The target is a carrier domain-containing protein from Pseudomonadota.

Target sequence: MQYIAERILLFSEKKCSIRKEVRIRIGVPYPVQQDKVEFSVDRYTSGCRVEIEGIDECGFDLYGMDSLQAVNLASNIEPLIERLSGDYDFFWLSGEPYFDEEDEVD

Starting nanobody, numbered sequentially along the chain: QVQLQESGGGLVQAGGSLRLSCAASGNVSIIYYMGWYRQAPGKEREFVAGIQFGFTQYADSVKGRFTISRDNAKNTVYLQMNSLKPEDTAVYYCAAATMFRPSLYWGQGTQVTVSS

Backbone model:
């Protein structure tokens, strides 16, 4: 996939000190073809893919009325990271916790 | 786990209106898509309307007559059905997608019957 943006974080399983990389990638926005979706497509309707590599190989497309909206919606990755934080701990590449230090164990 | 509960179905005359609701519970913060699907007797389940982060989606057959909306505070989506036709008669199902899994969560369905 060609992408326009990427965030690289570290993650570990709960109760584990081993940290690995996870990559969240935002794809190049694209015009939606009517025969590819079940919903009614307007002239500028666009899609933008979000892909995750490192924890689970997964991805999904977000849609918008135009390419700007599609990119805007796709780039909002905070809900994704929040969900995954139920199963994993996340860190910036610097090693600092991704979420506020007030959530630190101890 | 996400659980969906539909309400608002019933019997209505052609040309009338009905409002369906679908309340989501469980791990609702990761829901990125909620939608309505319907299945008439002897037919396959078909897409009706969907919503993701404020972008609304409609099947051609309902566009202009049905409106989907979401109340994020209540984790509830609504389907306002206006100008109902007998061909809208079906069991209506709520569905949700989460950011981590490709499969949809489904409600139990609510019957909508439009009499001529």
């Amino acid at each position: 996939m060609q992408y326009i943006a990427e965030r690289i974080l570290l993650f570990s399983e709960k109760k584990c000190s081993i940290r690995k990389e996870v990559r969240i990638r935002i794809g190049v926005p694209y015009p939606v073809q009517q025969d590819k979706v079940e919903f009614s497509v307007d002239r500028y309707t666009s899609g933008c893919r979000v892909e995750i590599e490192g924890i689970d190989e997964c991805g999904f497309d977000l849609y918008g009325m135009d390419s700007l909206q599609a990119v805007n919606l796709a780039s909002n990755i905070e809900p994704l990271i929040e969900r995954l934080s139920g199963d994993y701990d996340f860190f910036w590449l610097s090693g600092e916790p991704y979420f506020d230090e007030e959530d630190e164990v101890d | 786990q996400v659980q969906l509960q539909e309400s608002g179905g019933g019997l209505v005359q052609a040309g009338g209106s009905l409002r369906l609701s679908c309340a989501a519970s469980g791990n609702v913060s990761i829901i990125y898509y909620m939608g309505w699907y319907r299945q008439a007797p002897g037919k396959e389940r078909e897409f009706v309307a969907g919503i993701q982060f404020g972008f609304t989606q409609y099947a051609d057959s309902v566009k202009g007559r049905f409106t989907i909306s979401r109340d994020n505070a209540k984790n509830t989506v609504y389907l306002q059905m206006n100008s109902l036709k007998p061909e809208d008669t079906a069991v209506y199902y709520c569905a949700a997608a989460t950011m981590f899994r490709p499969s949809l969560y489904w409600g139990q369905g609510t019957q909508v019957t439009v009499s001529s």

All structures and binding effects described here are computed predictions, and none has been measured.

The first mutant carries F53->S in CDR2, and the modelled interface deteriorates sharply. In the starting design, binder F53 rests against the target's L62 and L73, whereas the serine version cannot be placed on the target with confidence. A small hydroxyl side chain is probably a poor partner for two leucines. The starting design remains the baseline.

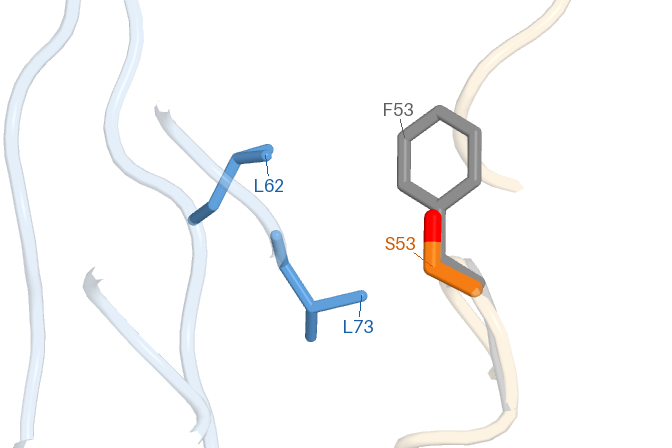
F53->S overlaid on the earlier pose near target L62 and L73, with the old side chain in gray, the new one in orange and target residues in blue. Each close-up shows one of several predicted models, with close polar atoms joined by dashes; only those that persist from model to model count as bonds in the text.

With Q57->M, also in CDR2, the modelled interface improves. Both glutamine and methionine lie against target F39, so the partner stays the same while the chemistry differs. Methionine has a similar reach but replaces the polar amide with a nonpolar thioether, which likely suits the aromatic ring better. This mutant becomes the baseline.

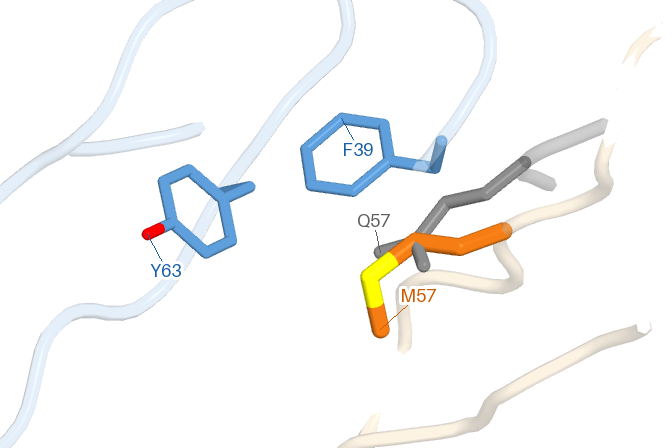
Q57->M beside target F39 and Y63.

The CDR3 change M99->Q is computed to be strongly unfavorable. Binder M99 sits among the target's F60, L80 and L84, and with glutamine the prediction no longer settles on a reliable complex. An amide among these hydrophobic side chains would presumably give up its hydrogen bonds to water and get little in return. M99 stays.

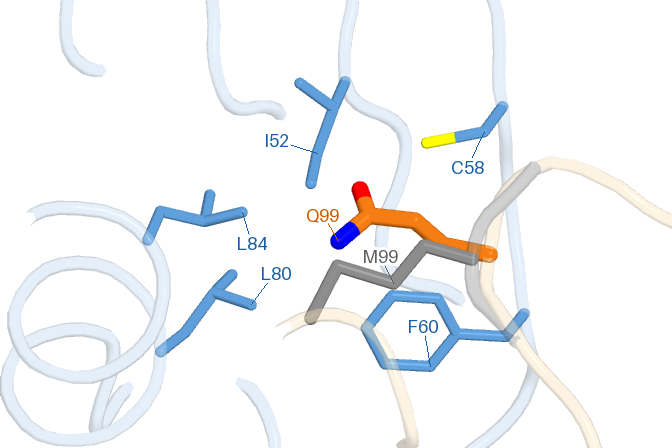
M99->Q placed on the earlier pose, with target I52, C58, F60, L80 and L84.

Y32->E in CDR1 makes the modelled interface deteriorate. The binder's tyrosine leans on target F60, while the glutamate mutant has an uncertain binding position. Losing a contact between aromatic rings may be the cause, and a negative charge could also be unwelcome near target D61. The baseline keeps its tyrosine.

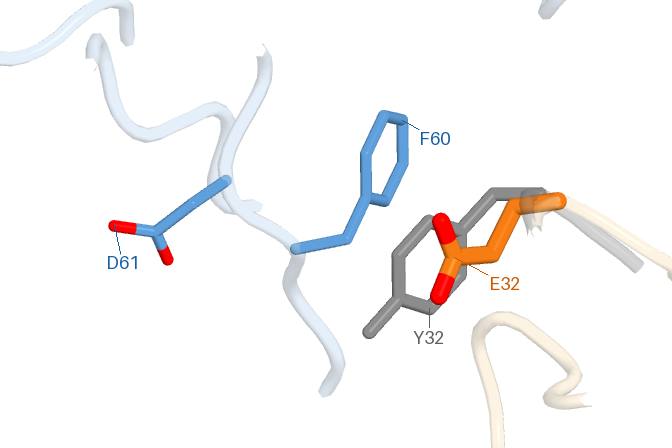
Y32->E near target F60 and D61.

The CDR1 change V28->I is computed to be about neutral. The valine only grazes target R83, and the isoleucine finds no consistent partner, so its extra carbon appears to have nothing to cover. A hydrogen bond from binder S29 to target D87 also disappears, with no evident cost. The change is not kept.

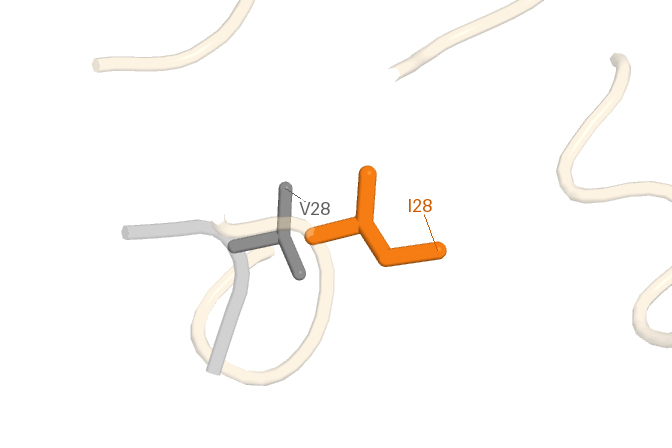
V28->I, with no target residue near enough to show.

Y58->H in CDR2 leaves the modelled interface essentially unchanged. This binder position forms a backbone-to-backbone hydrogen bond with target S40, and histidine maintains it, as might be expected of a bond that involves neither side chain. The bond between binder S29 and target D87 is again absent. The baseline stands.

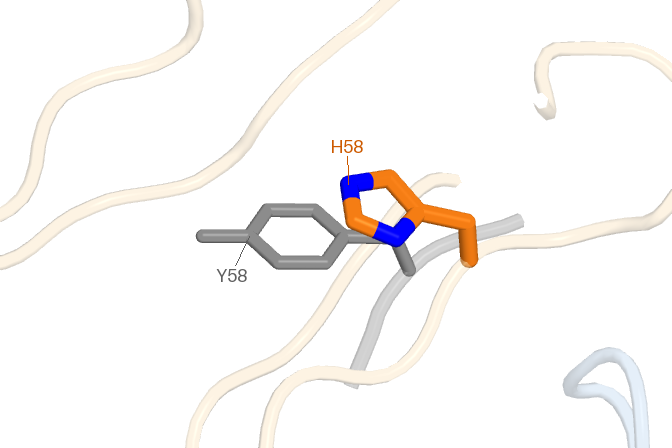
Y58->H, shown without any target residue in range.

At the same position, Y58->P is also computed to be neutral. The backbone bond to target S40 survives, and the link from binder S29 to target D87 is lost once more. Proline has no backbone NH to donate, which suggests that the binder contributes its carbonyl oxygen to the S40 bond. Three quite different side chains serve about equally here, and Y58 is retained.

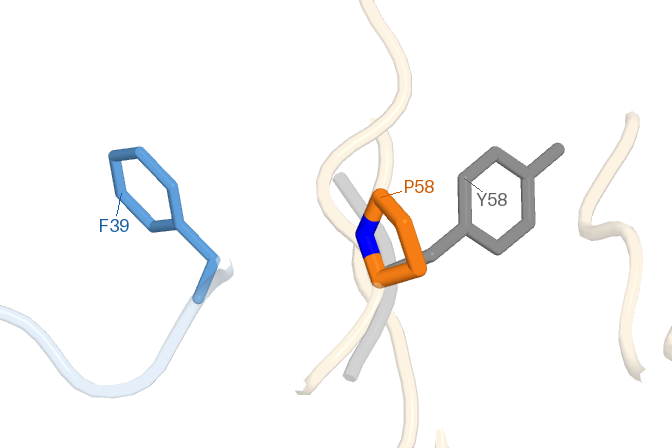
Y58->P with target F39 nearby.

For I30->N in CDR1, the modelled interface holds roughly steady. The baseline's isoleucine just brushes target L84, and the asparagine makes similarly faint contact with target R83, while binder S29 loses its bond to target D87. Tolerance of a polar replacement suggests that this position lies at the rim of the interface. The change is set aside.

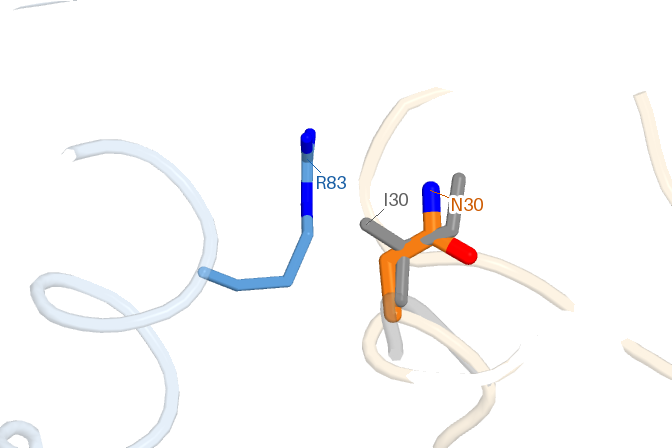
I30->N next to target R83, with the old binder overlaid on the new pose.

P102->E in CDR3 is computed to be favorable. Neither proline nor glutamate makes a lasting contact with the target, and the hydrogen bond from binder S29 to target D87 drops out here too. The contacts therefore do not explain the gain, although removing a proline could alter how the loop presents binder M99 and F100. The baseline now carries both Q57->M and P102->E.

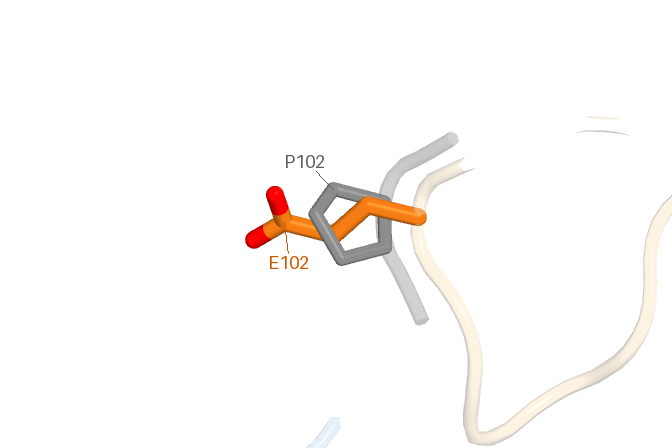
P102->E, with no target residue close enough to draw.

After Q52->E in CDR2, the modelled interface deteriorates severely. Binder Q52 lies against target L62 and hydrogen bonds to the backbone of target D61 and Y63, but the glutamate mutant yields no trustworthy arrangement of the two proteins. The side chains are almost identical in shape, so their chemistry is the likely explanation. Glutamine can both donate and accept hydrogen bonds, whereas charged glutamate only accepts them and would sit near the acidic target D61. Q52 is kept.

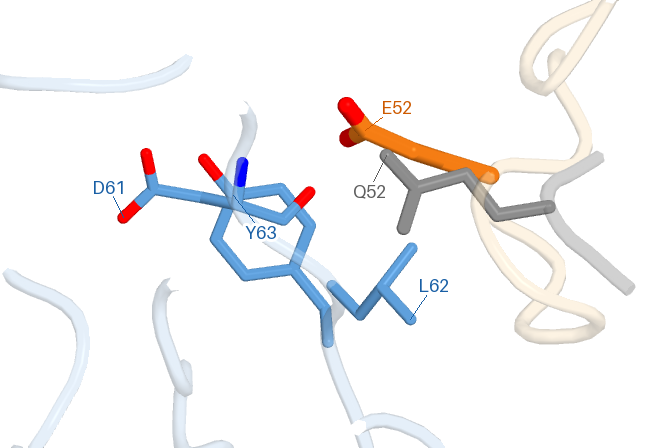
Q52->E superposed on the earlier pose, alongside target D61, L62 and Y63.

The mutant with F53->V in CDR2 improves the modelled interface. In the baseline, the phenylalanine presses against target L62 and R83, while valine only lightly meets target L73, and binder Q52 gives up its bond to the backbone of target D61. These reduced contacts offer no direct explanation. Given the poor result with serine on an earlier baseline, one reading is that the position needs nonpolar character but accommodates a compact side chain more easily than a ring. V53 joins M57 and E102 in the baseline.

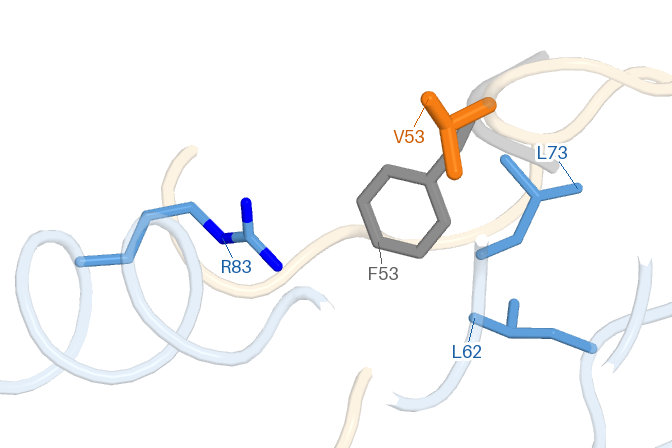
F53->V among target L62, L73 and R83.

A97->K in CDR3 has no appreciable effect on the modelled interface. Neither residue engages the target consistently, so the added length and positive charge seem to find no partner there. The baseline retains alanine.

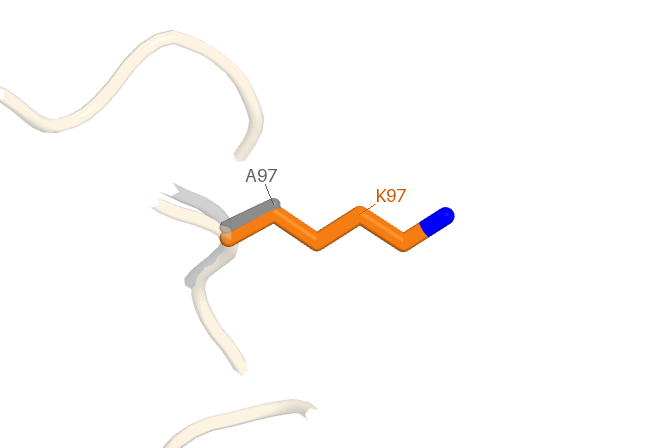
A97->K, with no target residue within drawing distance.

S29->N in CDR1 is computed to make little difference. Both residues lie against target R83 and hydrogen bond to it through their own backbone, an interaction that either small polar residue can evidently support. Elsewhere, framework residue K63 of the binder loses its hydrogen bond to target S40. The change is not carried forward.

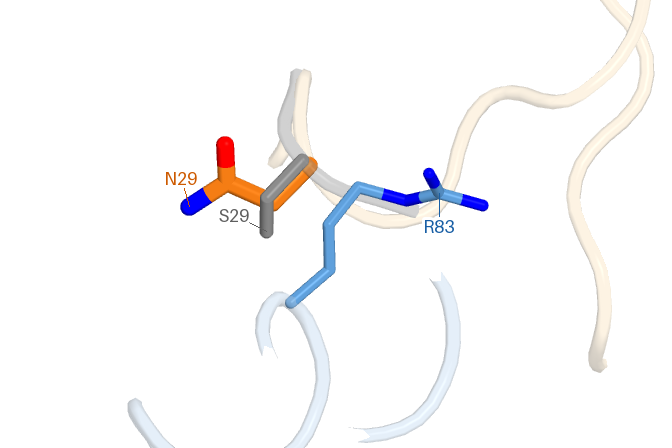
S29->N beside target R83.

With G54->A in CDR2, the modelled interface deteriorates. The glycine's backbone hydrogen bonds to target Q69, and alanine exchanges that bond for contact with target L73. Binder Q52 also regains its bond to the backbone of target D61 but stops resting against target Y63. Even a methyl group seems enough to shift how this loop sits, so the baseline keeps glycine.

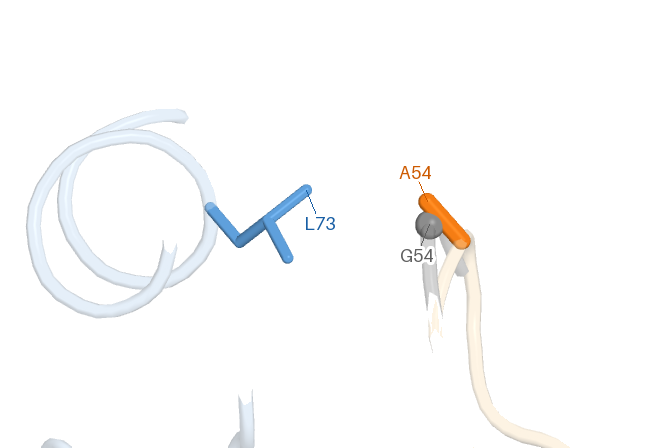
G54->A next to target L73.

A much bulkier change, G54->R, is computed to be highly unfavorable. Arginine likewise contacts target L73 and lacks the bond to target Q69, and binder Q52 makes the same trade as in the alanine mutant. Binder V53 now settles against target L73, and binder F55 reaches target T45. These added contacts probably reflect a displaced loop, with a long charged side chain beside a leucine making the fit poorer still. The mutant is dropped.

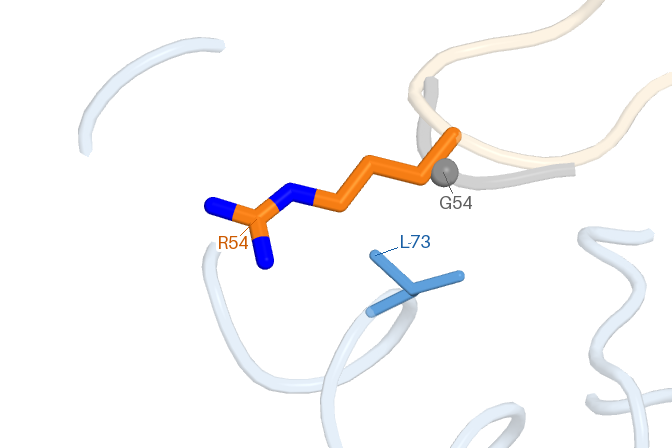
G54->R against target L73.

G54->S is computed to be unfavorable as well. Serine makes only glancing contact with target L73, the bond to target Q69 is gone, and binder Q52 again bonds to the backbone of target D61. Nonpolar, charged and polar replacements all lose the same Q69 bond, which suggests that it depends on the close approach or backbone shape that glycine allows. G54 remains in the baseline.

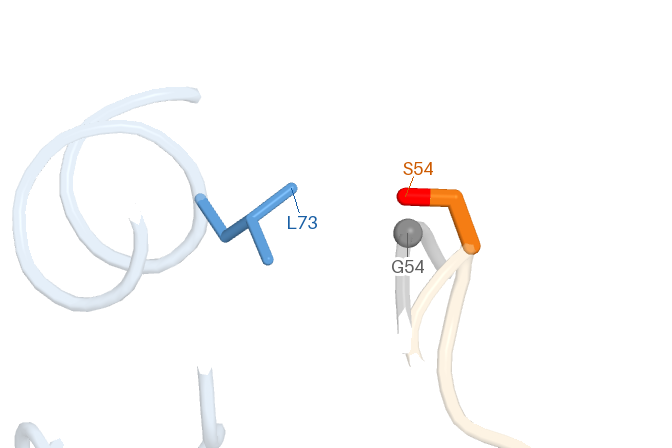
G54->S near target L73.

The modelled interface is about the same with N27->Y in CDR1. Asparagine scarcely reaches target D87, while the longer tyrosine forms a hydrogen bond with it. A bond at the edge of the site probably competes with water and adds little, which fits the earlier tolerance of losing the bond between binder S29 and the same aspartate. The baseline is unchanged.

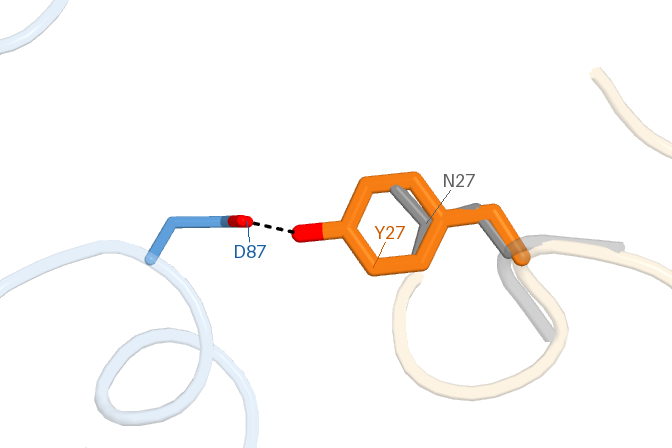
N27->Y with target D87.

M99->W in CDR3 causes the modelled interface to deteriorate. Tryptophan preserves methionine's contacts with target F60 and L80 and adds one with target R83, but its broad, rigid ring may fit the space less well than a flexible chain. Together with the glutamine result, this suggests that the site needs a side chain that is both hydrophobic and modest in size. M99 is retained.

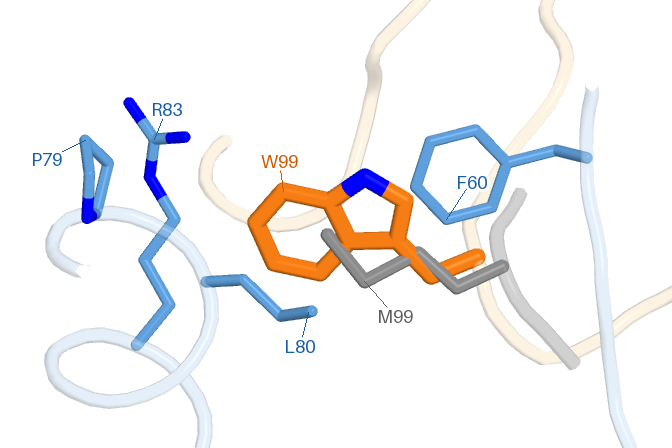
M99->W among target F60, P79, L80 and R83.

The best design overall combines Q57->M, P102->E and F53->V. Its modelled interface is greatly improved over the start and is predicted with confidence.

Final nanobody sequence: QVQLQESGGGLVQAGGSLRLSCAASGNVSIIYYMGWYRQAPGKEREFVAGIQVGFTMYADSVKGRFTISRDNAKNTVYLQMNSLKPEDTAVYYCAAATMFRESLYWGQGTQVTVSS

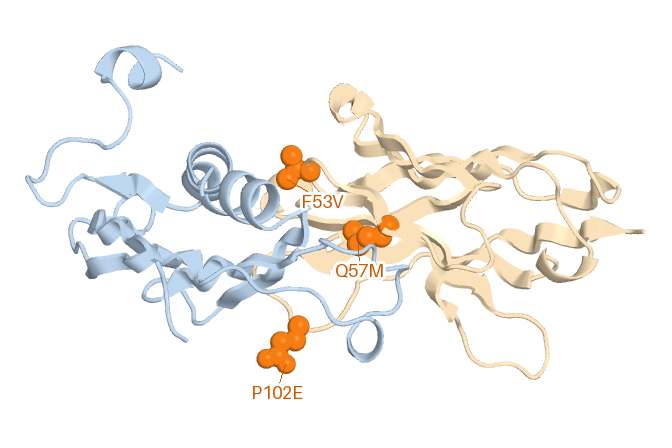
The whole final complex, with the target in pale blue, the binder in pale orange and the side chains that differ from the start as orange spheres.

For this target, the predictions favor a binder that covers two hydrophobic areas with well-fitting side chains. Around target F60 and L80, they favor flexible methionine at binder position 99 and aromatic Y32 against F60, with binder F100 lying on nearby target D56, C58 and L84. Around target F39, they favor methionine at binder position 57, accompanied by binder F47 and F55. Binder F47, F55 and F100 were never varied, so their roles rest on modelled contacts alone.

In CDR2, the predictions also favor neutral Q52 bonding to the backbone of target Y63, a compact nonpolar residue at 53, and glycine at 54 bonding to target Q69. Target S40 is held by the backbone of binder position 58, whose side chain can vary, and by binder D60 and K63, the latter also forming a salt bridge with target D42. Glutamate is preferred to proline at binder position 102, for reasons the contacts leave open, while the changes tried at 27 to 30 and at 97 offer no predicted gain. The changes to avoid, by these predictions, are glutamate at binder positions 32 or 52, serine at 53, an added side chain at 54, and a polar or oversized residue at 99.